# Fitting a nanobody to the helices of FliS

How does a binder grip a greasy patch ringed by charge? On FliS, a flagellar secretion chaperone from Oceanospirillum, neighbouring helices present hydrophobic side chains amid glutamates and arginines, so shape and charge both need matching. Every structure and outcome here is computed, not measured.

The target: MRKALQQYQSVNLESDIESASPYRITQMLLEGCLRFMKQARFAIEKKDFEKKSHFISKSEAIVATLAASLDRDISPELSDNLARLYDFAIDRMISASLNMDIAALDEAIEIMTEIKTGWDAIPSDEIAKASAIRASKNV

The starting nanobody: QVQLQESGGGLVQAGGSLRLSCAASGSGPIYRREGWYRQAPGKQRELVAVIKIFGKEYADSVKGRFTISRDNAKNTVYLQMDSLRPEDTAVYYCNAKDFKKGKKDYWGQGTQVTVSS

Here is the predicted structure of the unmutated complex.
């Protein structure tokens, strides 16, 4: 739990979210990614190539941000596992976009859903402990 | 099509150590969960240890004695078993659950661990 929270301490978002915690910023990225992937799924069903490309591109950008935010020094094992999951999700999204392949997109959705479910389940006392540690390191 | 192959079982004296390995075939499949189960004679198969995305879980009976780990380069999951007791005697199975919708769990064939007193 604590190592997962530390993995994303350097998550960077646009300035209009400047006061949100790293935990909440990561949570918002995961929420947004899933929302865009589901919109892409709907676009594939309707054969709307422009919307499909738009939403997959937005989803990929979020996954790339999450992957770039990994800090291997915190937990090499967790970082390597998350990196592999993000790489696989991106591969599945690319395949879905190229082939209008809902099944490939559903695999990516399942991966990101599992990651979000695990993130959301982090206990509030662990989140508070991580925030306190981060604040003490900044002093 | 995915094959899981356990190794490292055997006979060991109480207090001893063993390391089980579970190698997955092919180029690194991605799993949502990987773990070890065991089944003693006359008992139901029970969870020993599992790796999840954000943590590890252990049965209460093995906490502090067993350690699960993954080597991604080798596509191998390990179970390090220390301070073994006769009650750890069982067939140990590795298990993986992938992300594909509708796919069942993958299981290895099992490896026997016998702990003598």
């Amino acid at each position: 739990m604590r190592k997962a929270l530390q993995q994303y301490q350097s998550v960077n978002l646009e300035s209009d979210i400047e006061s949100a915690s790293p935990y909440r910023i990561t949570q918002m990225l995961l929420e947004g990614c899933l929302r865009f992937m589901k919109q892409a799924r709907f676009a594939i069903e309707k054969k709307d190539f422009e919307k499909k490309s738009h939403f997959i591109s937005k989803s990929e950008a979020i996954v790339a941000t999450l992957a770039a935010s990994l800090d291997r020094d915190i937990s090499p094992e967790l970082s390597d596992n998350l990196a592999r999951l993000y790489d696989f999700a991106i591969d599945r999204m690319i395949s879905a976009s190229l082939n209008m392949d809902i099944a490939a997109l559903d695999e990516a959705i399942e991966i990101m859903t599992e990651i979000k479910t695990g993130w959301d389940a982090i206990p509030s006392d662990e989140i508070a402990k991580a925030s306190a540690i981060r604040a003490s390191k900044n002093v | 099509q995915v094959q899981l192959q356990e190794s490292g079982g055997g006979l060991v004296q109480a207090g001893g150590s063993l390391r089980l390995s579970c190698a997955a075939s092919g180029s690194g499949p991605i799993y949502r969960r990987e773990g070890w189960y065991r089944q003693a004679p006359g008992k139901q198969r029970e969870l020993v240890a599992v790796i999840k995305i954000f943590g590890k879980e252990y049965a209460d009976s093995v906490k502090g004695r067993f350690t699960i780990s993954r080597d991604n380069a080798k596509n191998t999951v390990y179970l390090q078993m220390d301070s073994l007791r006769p009650e750890d005697t069982a067939v140990y199975y590795c298990n993986a659950k992938d992300f594909k919708k509708g796919k069942k769990d993958y299981w290895g064939q099992g490896t026997q661990v016998t702990v003598s007193s």

Numbering runs sequentially along each chain. Initially, binder Ile30 (CDR1), Ile53 and Phe54 (CDR2) and Phe99 (CDR3) cover the patch, while binder Arg32 pairs with target Glu110 and Glu114. Each round modifies the best design so far and is compared with it.

## Ile53Trp

Is Ile53Trp a gain, a loss or neutral? A large predicted loss. Binder Ile53 nestles against target Leu85, Glu114 and Ile115, whereas tryptophan yields no reliable pose. Its double ring is probably too bulky.

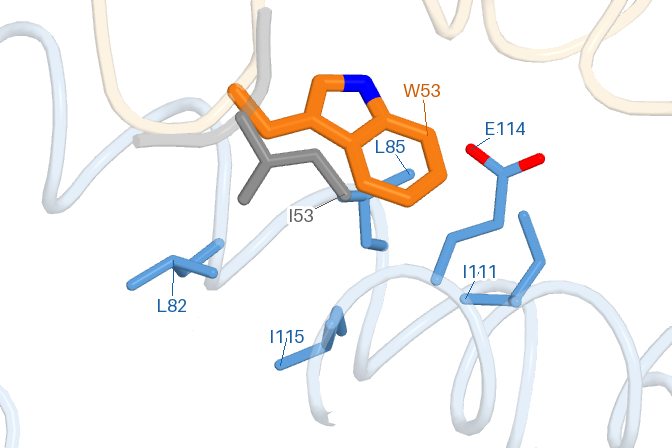
Ile53Trp near target Leu85, Glu114 and Ile115, with old side chains gray, new ones orange and target residues blue. Each close-up shows one of several predicted models, with close polar atoms joined by dashes; the text counts only contacts that most of the models share.

## Ile51Val, Ile53Val, Phe54Met and Phe99Lys

Could these four tighten the hold? No, the predicted hold is far looser, with no dependable pose. Binder Ile51 only grazes target Glu77, but the other three cover hydrophobic surface. Trimming Ile53, removing two rings and placing a charge beside target Leu85 and Ile111 could each contribute.

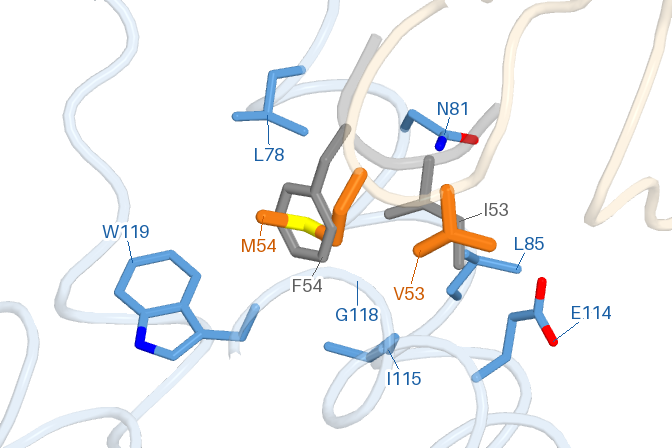
Phe54Met and Ile53Val near target Leu78, Leu85 and Trp119.

## Ile53Tyr

What should we expect from Ile53Tyr? Diminished predicted binding, again without a trustworthy pose. Tyrosine fares less badly than tryptophan, but a flat ring seems a poor replacement for isoleucine beside target Leu85 and Ile115.

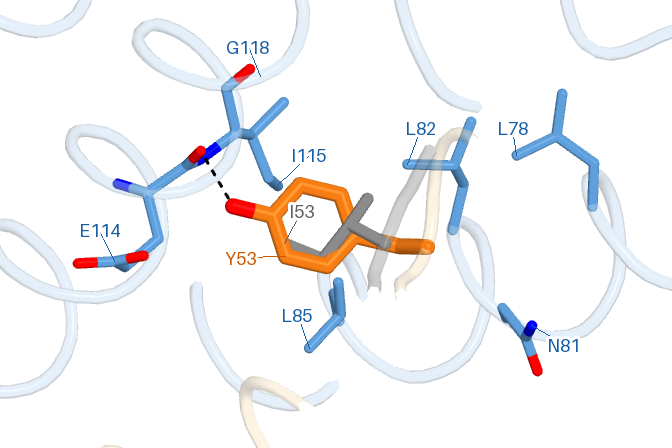
Ile53Tyr near target Leu85 and Ile115.

## Ile53Asp

What does Ile53Asp do to the complex? It greatly weakens the modelled complex, leaving the pose uncertain. Aspartate would put a negative charge against hydrophobic surface and near target Glu114, both likely costs.

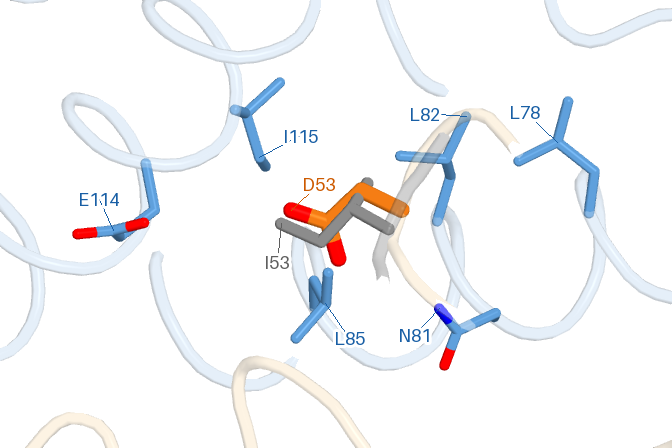
Ile53Asp near target Leu85, Glu114 and Ile115.

## Gly102Thr

Gain, loss or neutral for Gly102Thr? A predicted gain, and it is kept. Neither residue at this CDR3 position steadily touches the target. Elsewhere, binder Arg33 gains a salt bridge to target Glu114, though binder Lys101 approaches the like-charged target Arg41 and binder Phe54 leaves target Trp119. Threonine may act indirectly by restricting the loop.

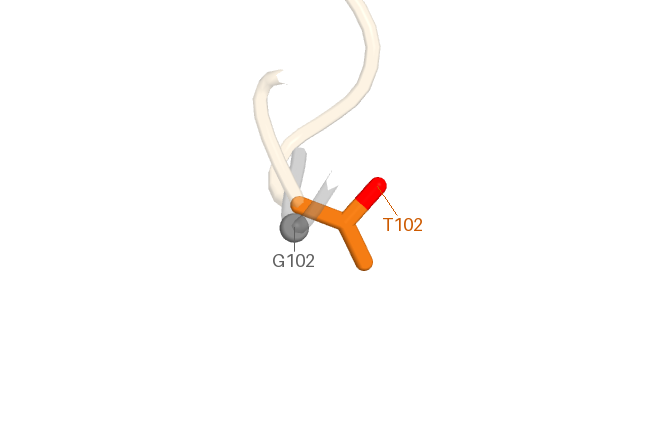
Gly102Thr, with no target residue close enough to draw.

## Ile30Val

Could Ile30Val give a tighter hold? Yes, the predicted hold tightens, and valine stays. Although one carbon smaller, it still touches target Arg84, Leu85 and Phe88. The backbones of binder Pro29 and Ile53 gain hydrogen bonds to target Arg84 and Asn81, respectively, while the Arg33 salt bridge disappears. Perhaps the smaller residue lets the loops settle better.

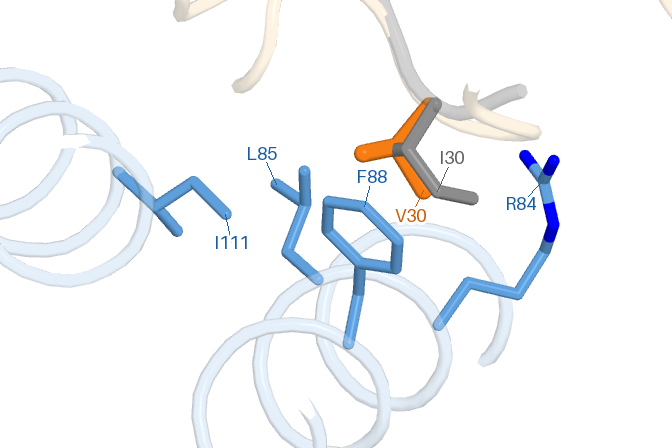
Ile30Val near target Arg84, Leu85 and Phe88.

## Arg32Phe

What is the expected effect of Arg32Phe? It is expected to diminish binding. Phenylalanine still lies against target Glu114 but cannot form arginine's salt bridges to Glu110 and Glu114. Binder Lys103 takes those over, yet binder Val30 loses target Arg84 and Leu85. In this pose, the ring apparently finds too little hydrophobic surface to compensate.

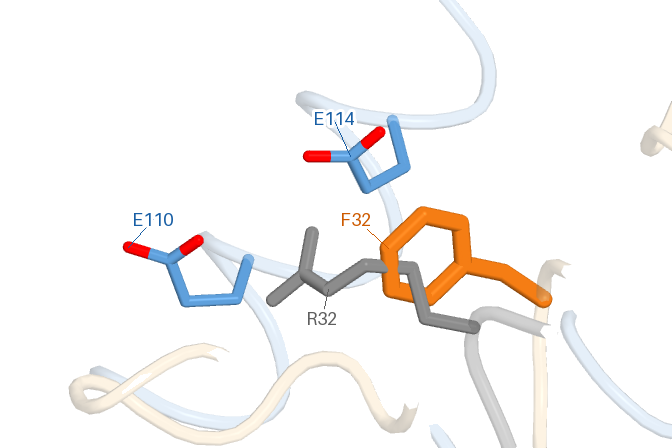
Arg32Phe near target Glu110 and Glu114.

## Pro29Leu, Lys52Leu and Phe99Leu

What do three leucines do to the complex? They weaken it sharply in the prediction, and no convincing pose emerges. Beforehand, binder Pro29 touches target Arg84 and Phe88, binder Lys52 brushes target Asn81, and binder Phe99 spans two helices. Lost proline rigidity or ring contact could matter, but the effects cannot be separated.

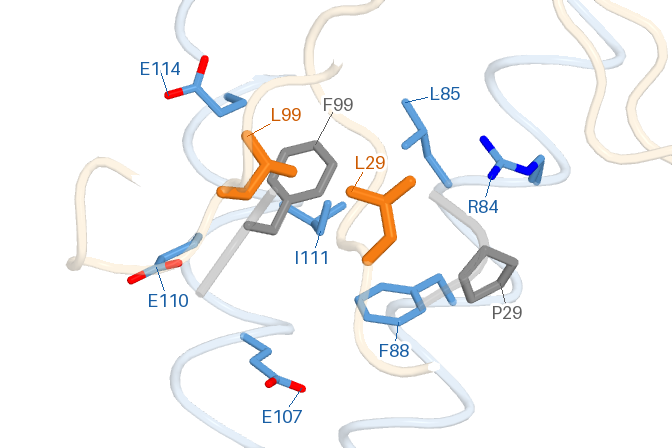
Phe99Leu and Pro29Leu near target Arg84, Leu85, Phe88 and Ile111.

## Phe99Val

Is Phe99Val a gain, a loss or neutral? A predicted loss. The ring reaches target Leu85, Glu110, Ile111 and Glu114, while valine meets only Phe88 and Ile111. Binder Val30 also loses target Leu85, suggesting that this central surface is left poorly covered.

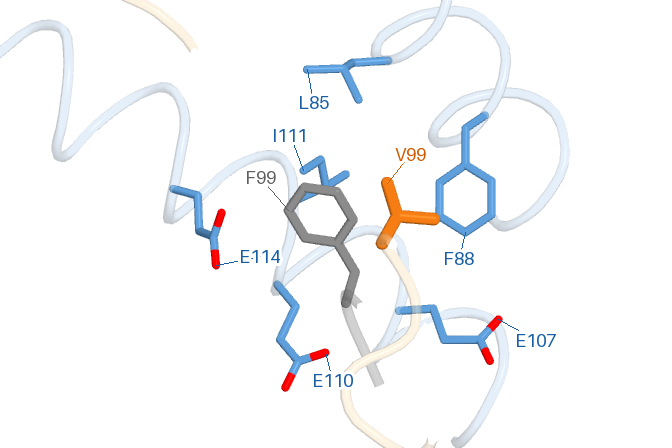
Phe99Val near target Leu85, Phe88 and Ile111.

## Arg32Phe, Phe54Leu, Phe99Ala and Lys103Ile

Could this combination tighten the hold? Yes, the predicted hold is tighter, and all four carry forward.

The pose shifts. Binder Phe32 now rests on target Leu85, Ile111 and Glu114, much of Phe99's former territory, while binder Ala99 meets target Phe88 and hydrogen-bonds to Arg84 through its backbone. Binder Leu54 keeps target Leu78 and Gly118, trading Ile115 for Trp119. Where Lys103 merely grazed target Glu110, binder Ile103 contacts Phe88, Glu107, Glu110 and Ile111, with a backbone hydrogen bond to Glu107. Binder Arg33 and Lys97 pair with target Glu114 and Glu110, respectively.

Arg32Phe alone fares worse, so context matters. Plausibly, shrinking position 99 makes room for the new ring, though no single substitution can claim the credit.

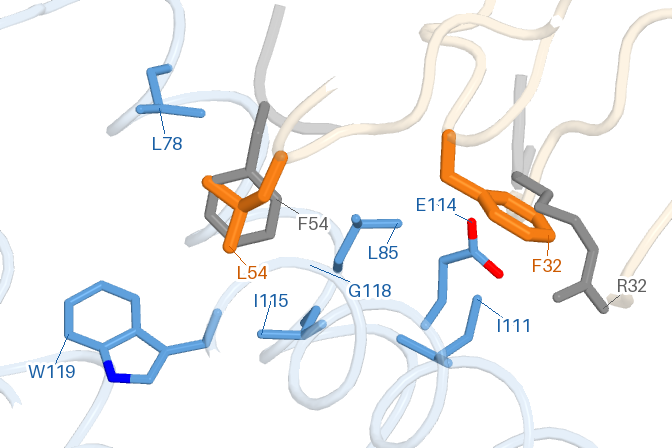
Phe54Leu and Arg32Phe near target Leu78, Leu85, Ile111 and Trp119.

## Leu54Val, Lys97Gly and Ala99Asp

What should we expect from this trio? Greatly diminished predicted binding, with no reliable pose. Valine shortens the binder's reach toward target Leu78 and Trp119, glycine removes the salt bridge to target Glu110, and aspartate puts charge beside target Phe88. Any could be responsible.

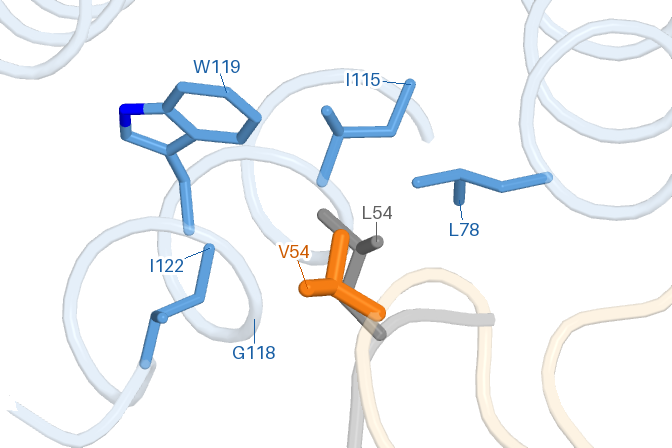
Leu54Val near target Leu78, Gly118 and Trp119.

## Pro29Ala, Lys100Gly and Lys101Asp

What do these three do to the complex? They strengthen the modelled complex and are retained. All are peripheral: binder Ala29 newly brushes target Arg84, while positions 100 and 101 still graze target Phe88, and 101 also Arg92. Binder Val30 regains target Leu85, and binder Ile53 gains Leu78. Less positive charge near the target's arginines may help, as may altered loop flexibility.

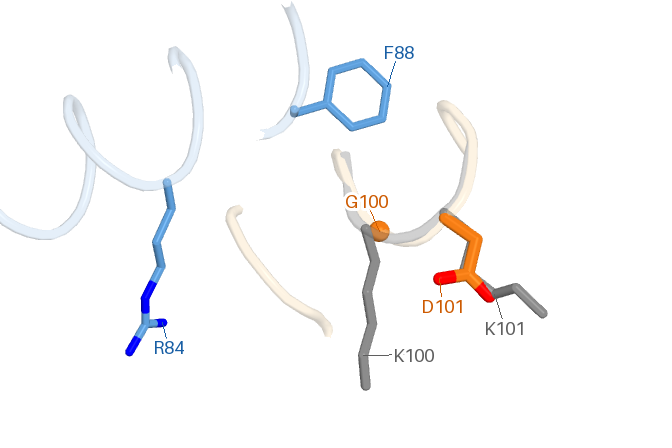
Lys101Asp and Lys100Gly near target Arg84 and Phe88.

## Gly55Asn

Gain, loss or neutral for Gly55Asn? Neutral in the prediction, so glycine stays. This CDR2 position exchanges a faint contact with target Met1 for faint ones with Gly118 and Ala121, apparently too marginal to matter.

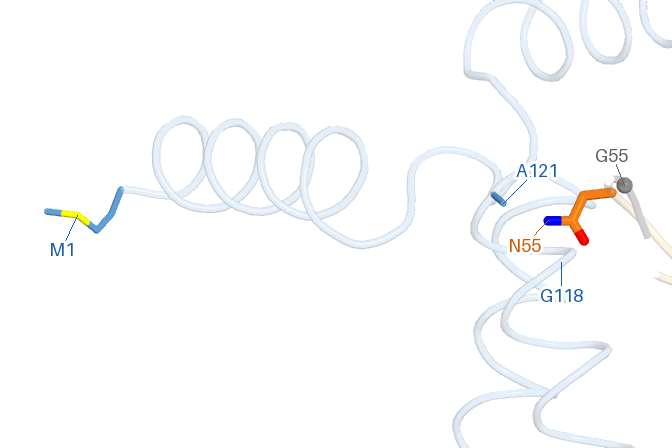
Gly55Asn near target Met1, Gly118 and Ala121.

## Gly28Asp

Could Gly28Asp tighten the hold? No, the predicted hold is looser. Neither residue steadily touches the target, so contacts do not explain this. CDR1 may need glycine's backbone freedom here.

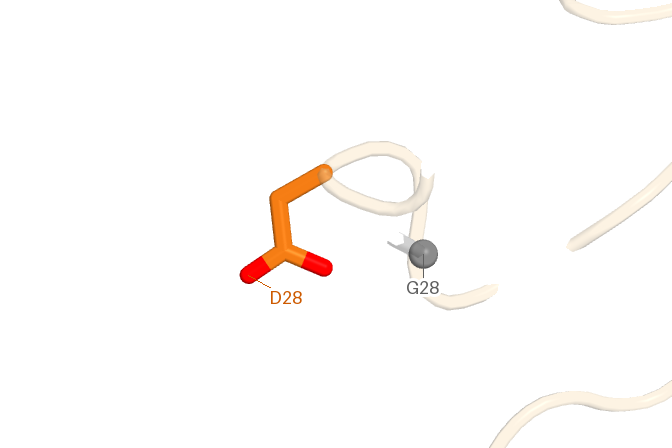
Gly28Asp, with the old binder laid onto the new pose and no target residue close enough to draw.

## Ile53Leu, Thr102His and Ile103Arg

What is the expected effect of these substitutions? Binding is expected to fall steeply, and the pose becomes uncertain. Beforehand, binder Ile53 touches target Leu78, Asn81 and Leu85, and binder Thr102 touches target Glu107. Arginine at 103 might suit the nearby glutamates, but it replaces hydrophobic contact with target Phe88 and Ile111.

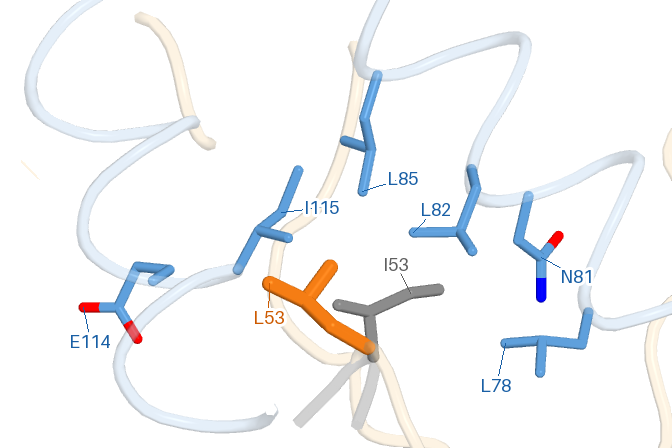
Ile53Leu near target Leu78, Asn81 and Leu85.

## Ile53Leu

What does Ile53Leu alone do to the complex? Nothing notable to its predicted strength, and isoleucine stays. The similarly sized leucine keeps target Asn81 and Leu85, although both it and binder Leu54 lose Leu78. This points to positions 102 and 103, separately or together, in the previous round's loss.

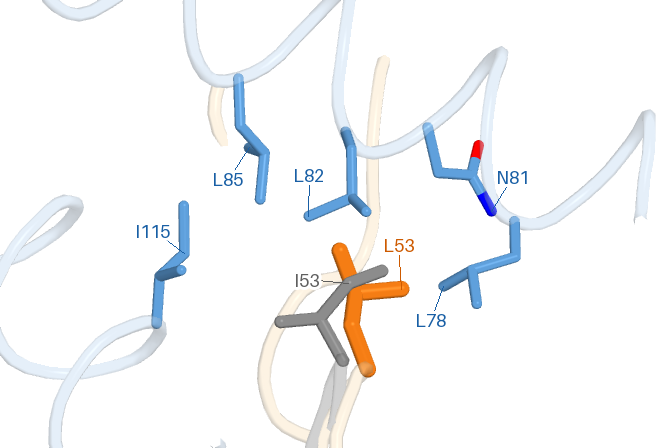
Ile53Leu near target Leu78, Asn81 and Leu85.

## Phe32Met, Leu54Val and Asp101Pro

Is this set a gain, a loss or neutral? A large predicted loss. Binder Met32 keeps target Ile111 and adds Glu110 but gives up Leu85 and Glu114. Binder Val54 retains only target Gly118, losing Leu78, Ile115 and Trp119. Binder Pro101 stays peripheral, like the aspartate. Thinner hydrophobic coverage is a likely cause, though proline could also distort CDR3.

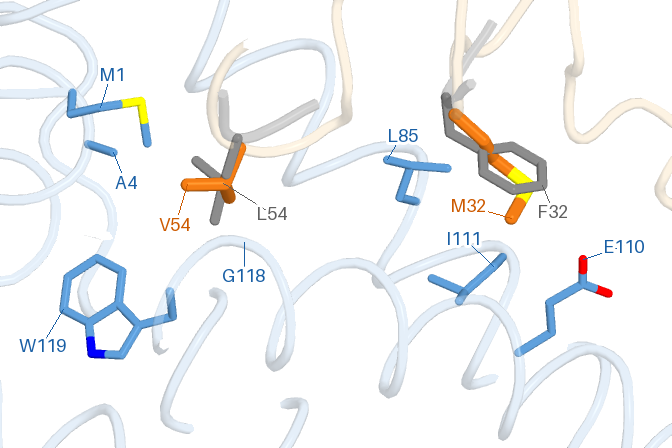
Leu54Val and Phe32Met near target Leu85, Ile111, Gly118 and Trp119.

## Phe32Ser, Arg33Val, Ala99Arg and Asp101Glu

Could these four give a tighter hold? No, the predicted hold is far looser, with no dependable pose. Serine removes the ring from target Leu85 and Ile111, valine cannot pair with target Glu114, and arginine brings bulk and charge beside target Phe88. Glutamate at the edge looks milder, but is not tested alone.

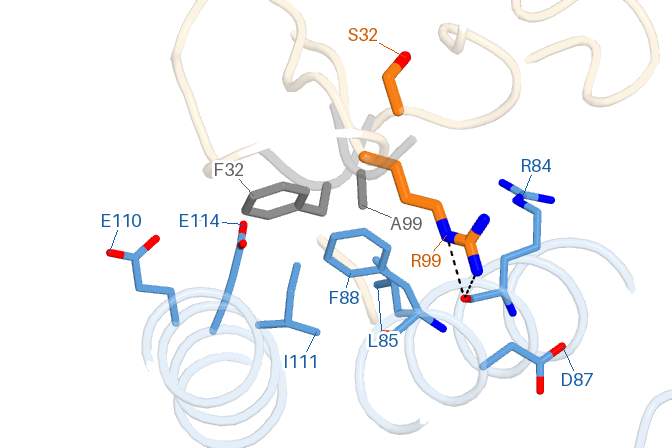
Ala99Arg and Phe32Ser near target Arg84, Leu85, Phe88 and Ile111.

## What FliS wants from a binder

The best design comes from the Pro29Ala, Lys100Gly and Lys101Asp round, and also carries Ile30Val, Arg32Phe, Phe54Leu, Phe99Ala, Gly102Thr and Lys103Ile. It is predicted to bind far better than the start, with a confidently modelled interface.

Its sequence: QVQLQESGGGLVQAGGSLRLSCAASGSGAVYFREGWYRQAPGKQRELVAVIKILGKEYADSVKGRFTISRDNAKNTVYLQMDSLRPEDTAVYYCNAKDAGDTIKDYWGQGTQVTVSS

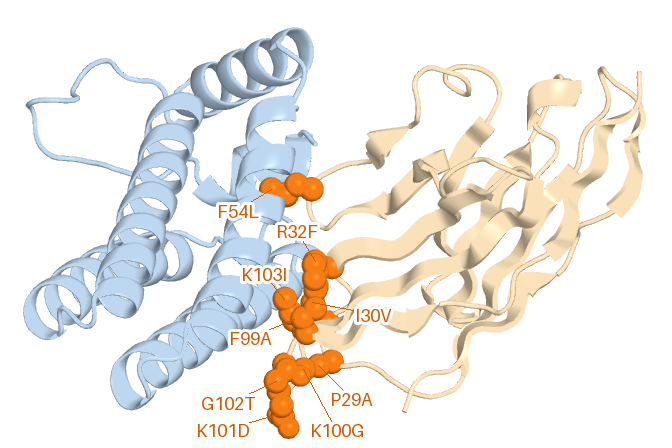
The final complex, with the target pale blue, the binder pale orange and side chains that differ from the start as orange spheres.

The predictions favor continuous hydrophobic cover. Binder Val30 and a medium aliphatic residue at 53, isoleucine or leucine, meet target Asn81 and Leu85. Binder Leu54 reaches target Leu78, Ile115 and Trp119. An aromatic ring covers target Leu85 and Ile111, in the best design from position 32, paired with a small Ala99, while binder Ile103 extends the cover to target Phe88.

Around the rim, the favored design pairs binder Arg33 with target Glu114 and binder Lys97 with target Glu110, hydrogen-bonds framework Asn72 to target Glu77, and drops the lysines at 100 and 101.

The predictions argue against large rings or aspartate at binder position 53, aspartate at 28, and shrinking Phe99 with nothing to fill its place. More tentatively, since these appear only in combinations, they disfavor valine at 54, charge at 99, arginine at 103 and removing the ring at 32.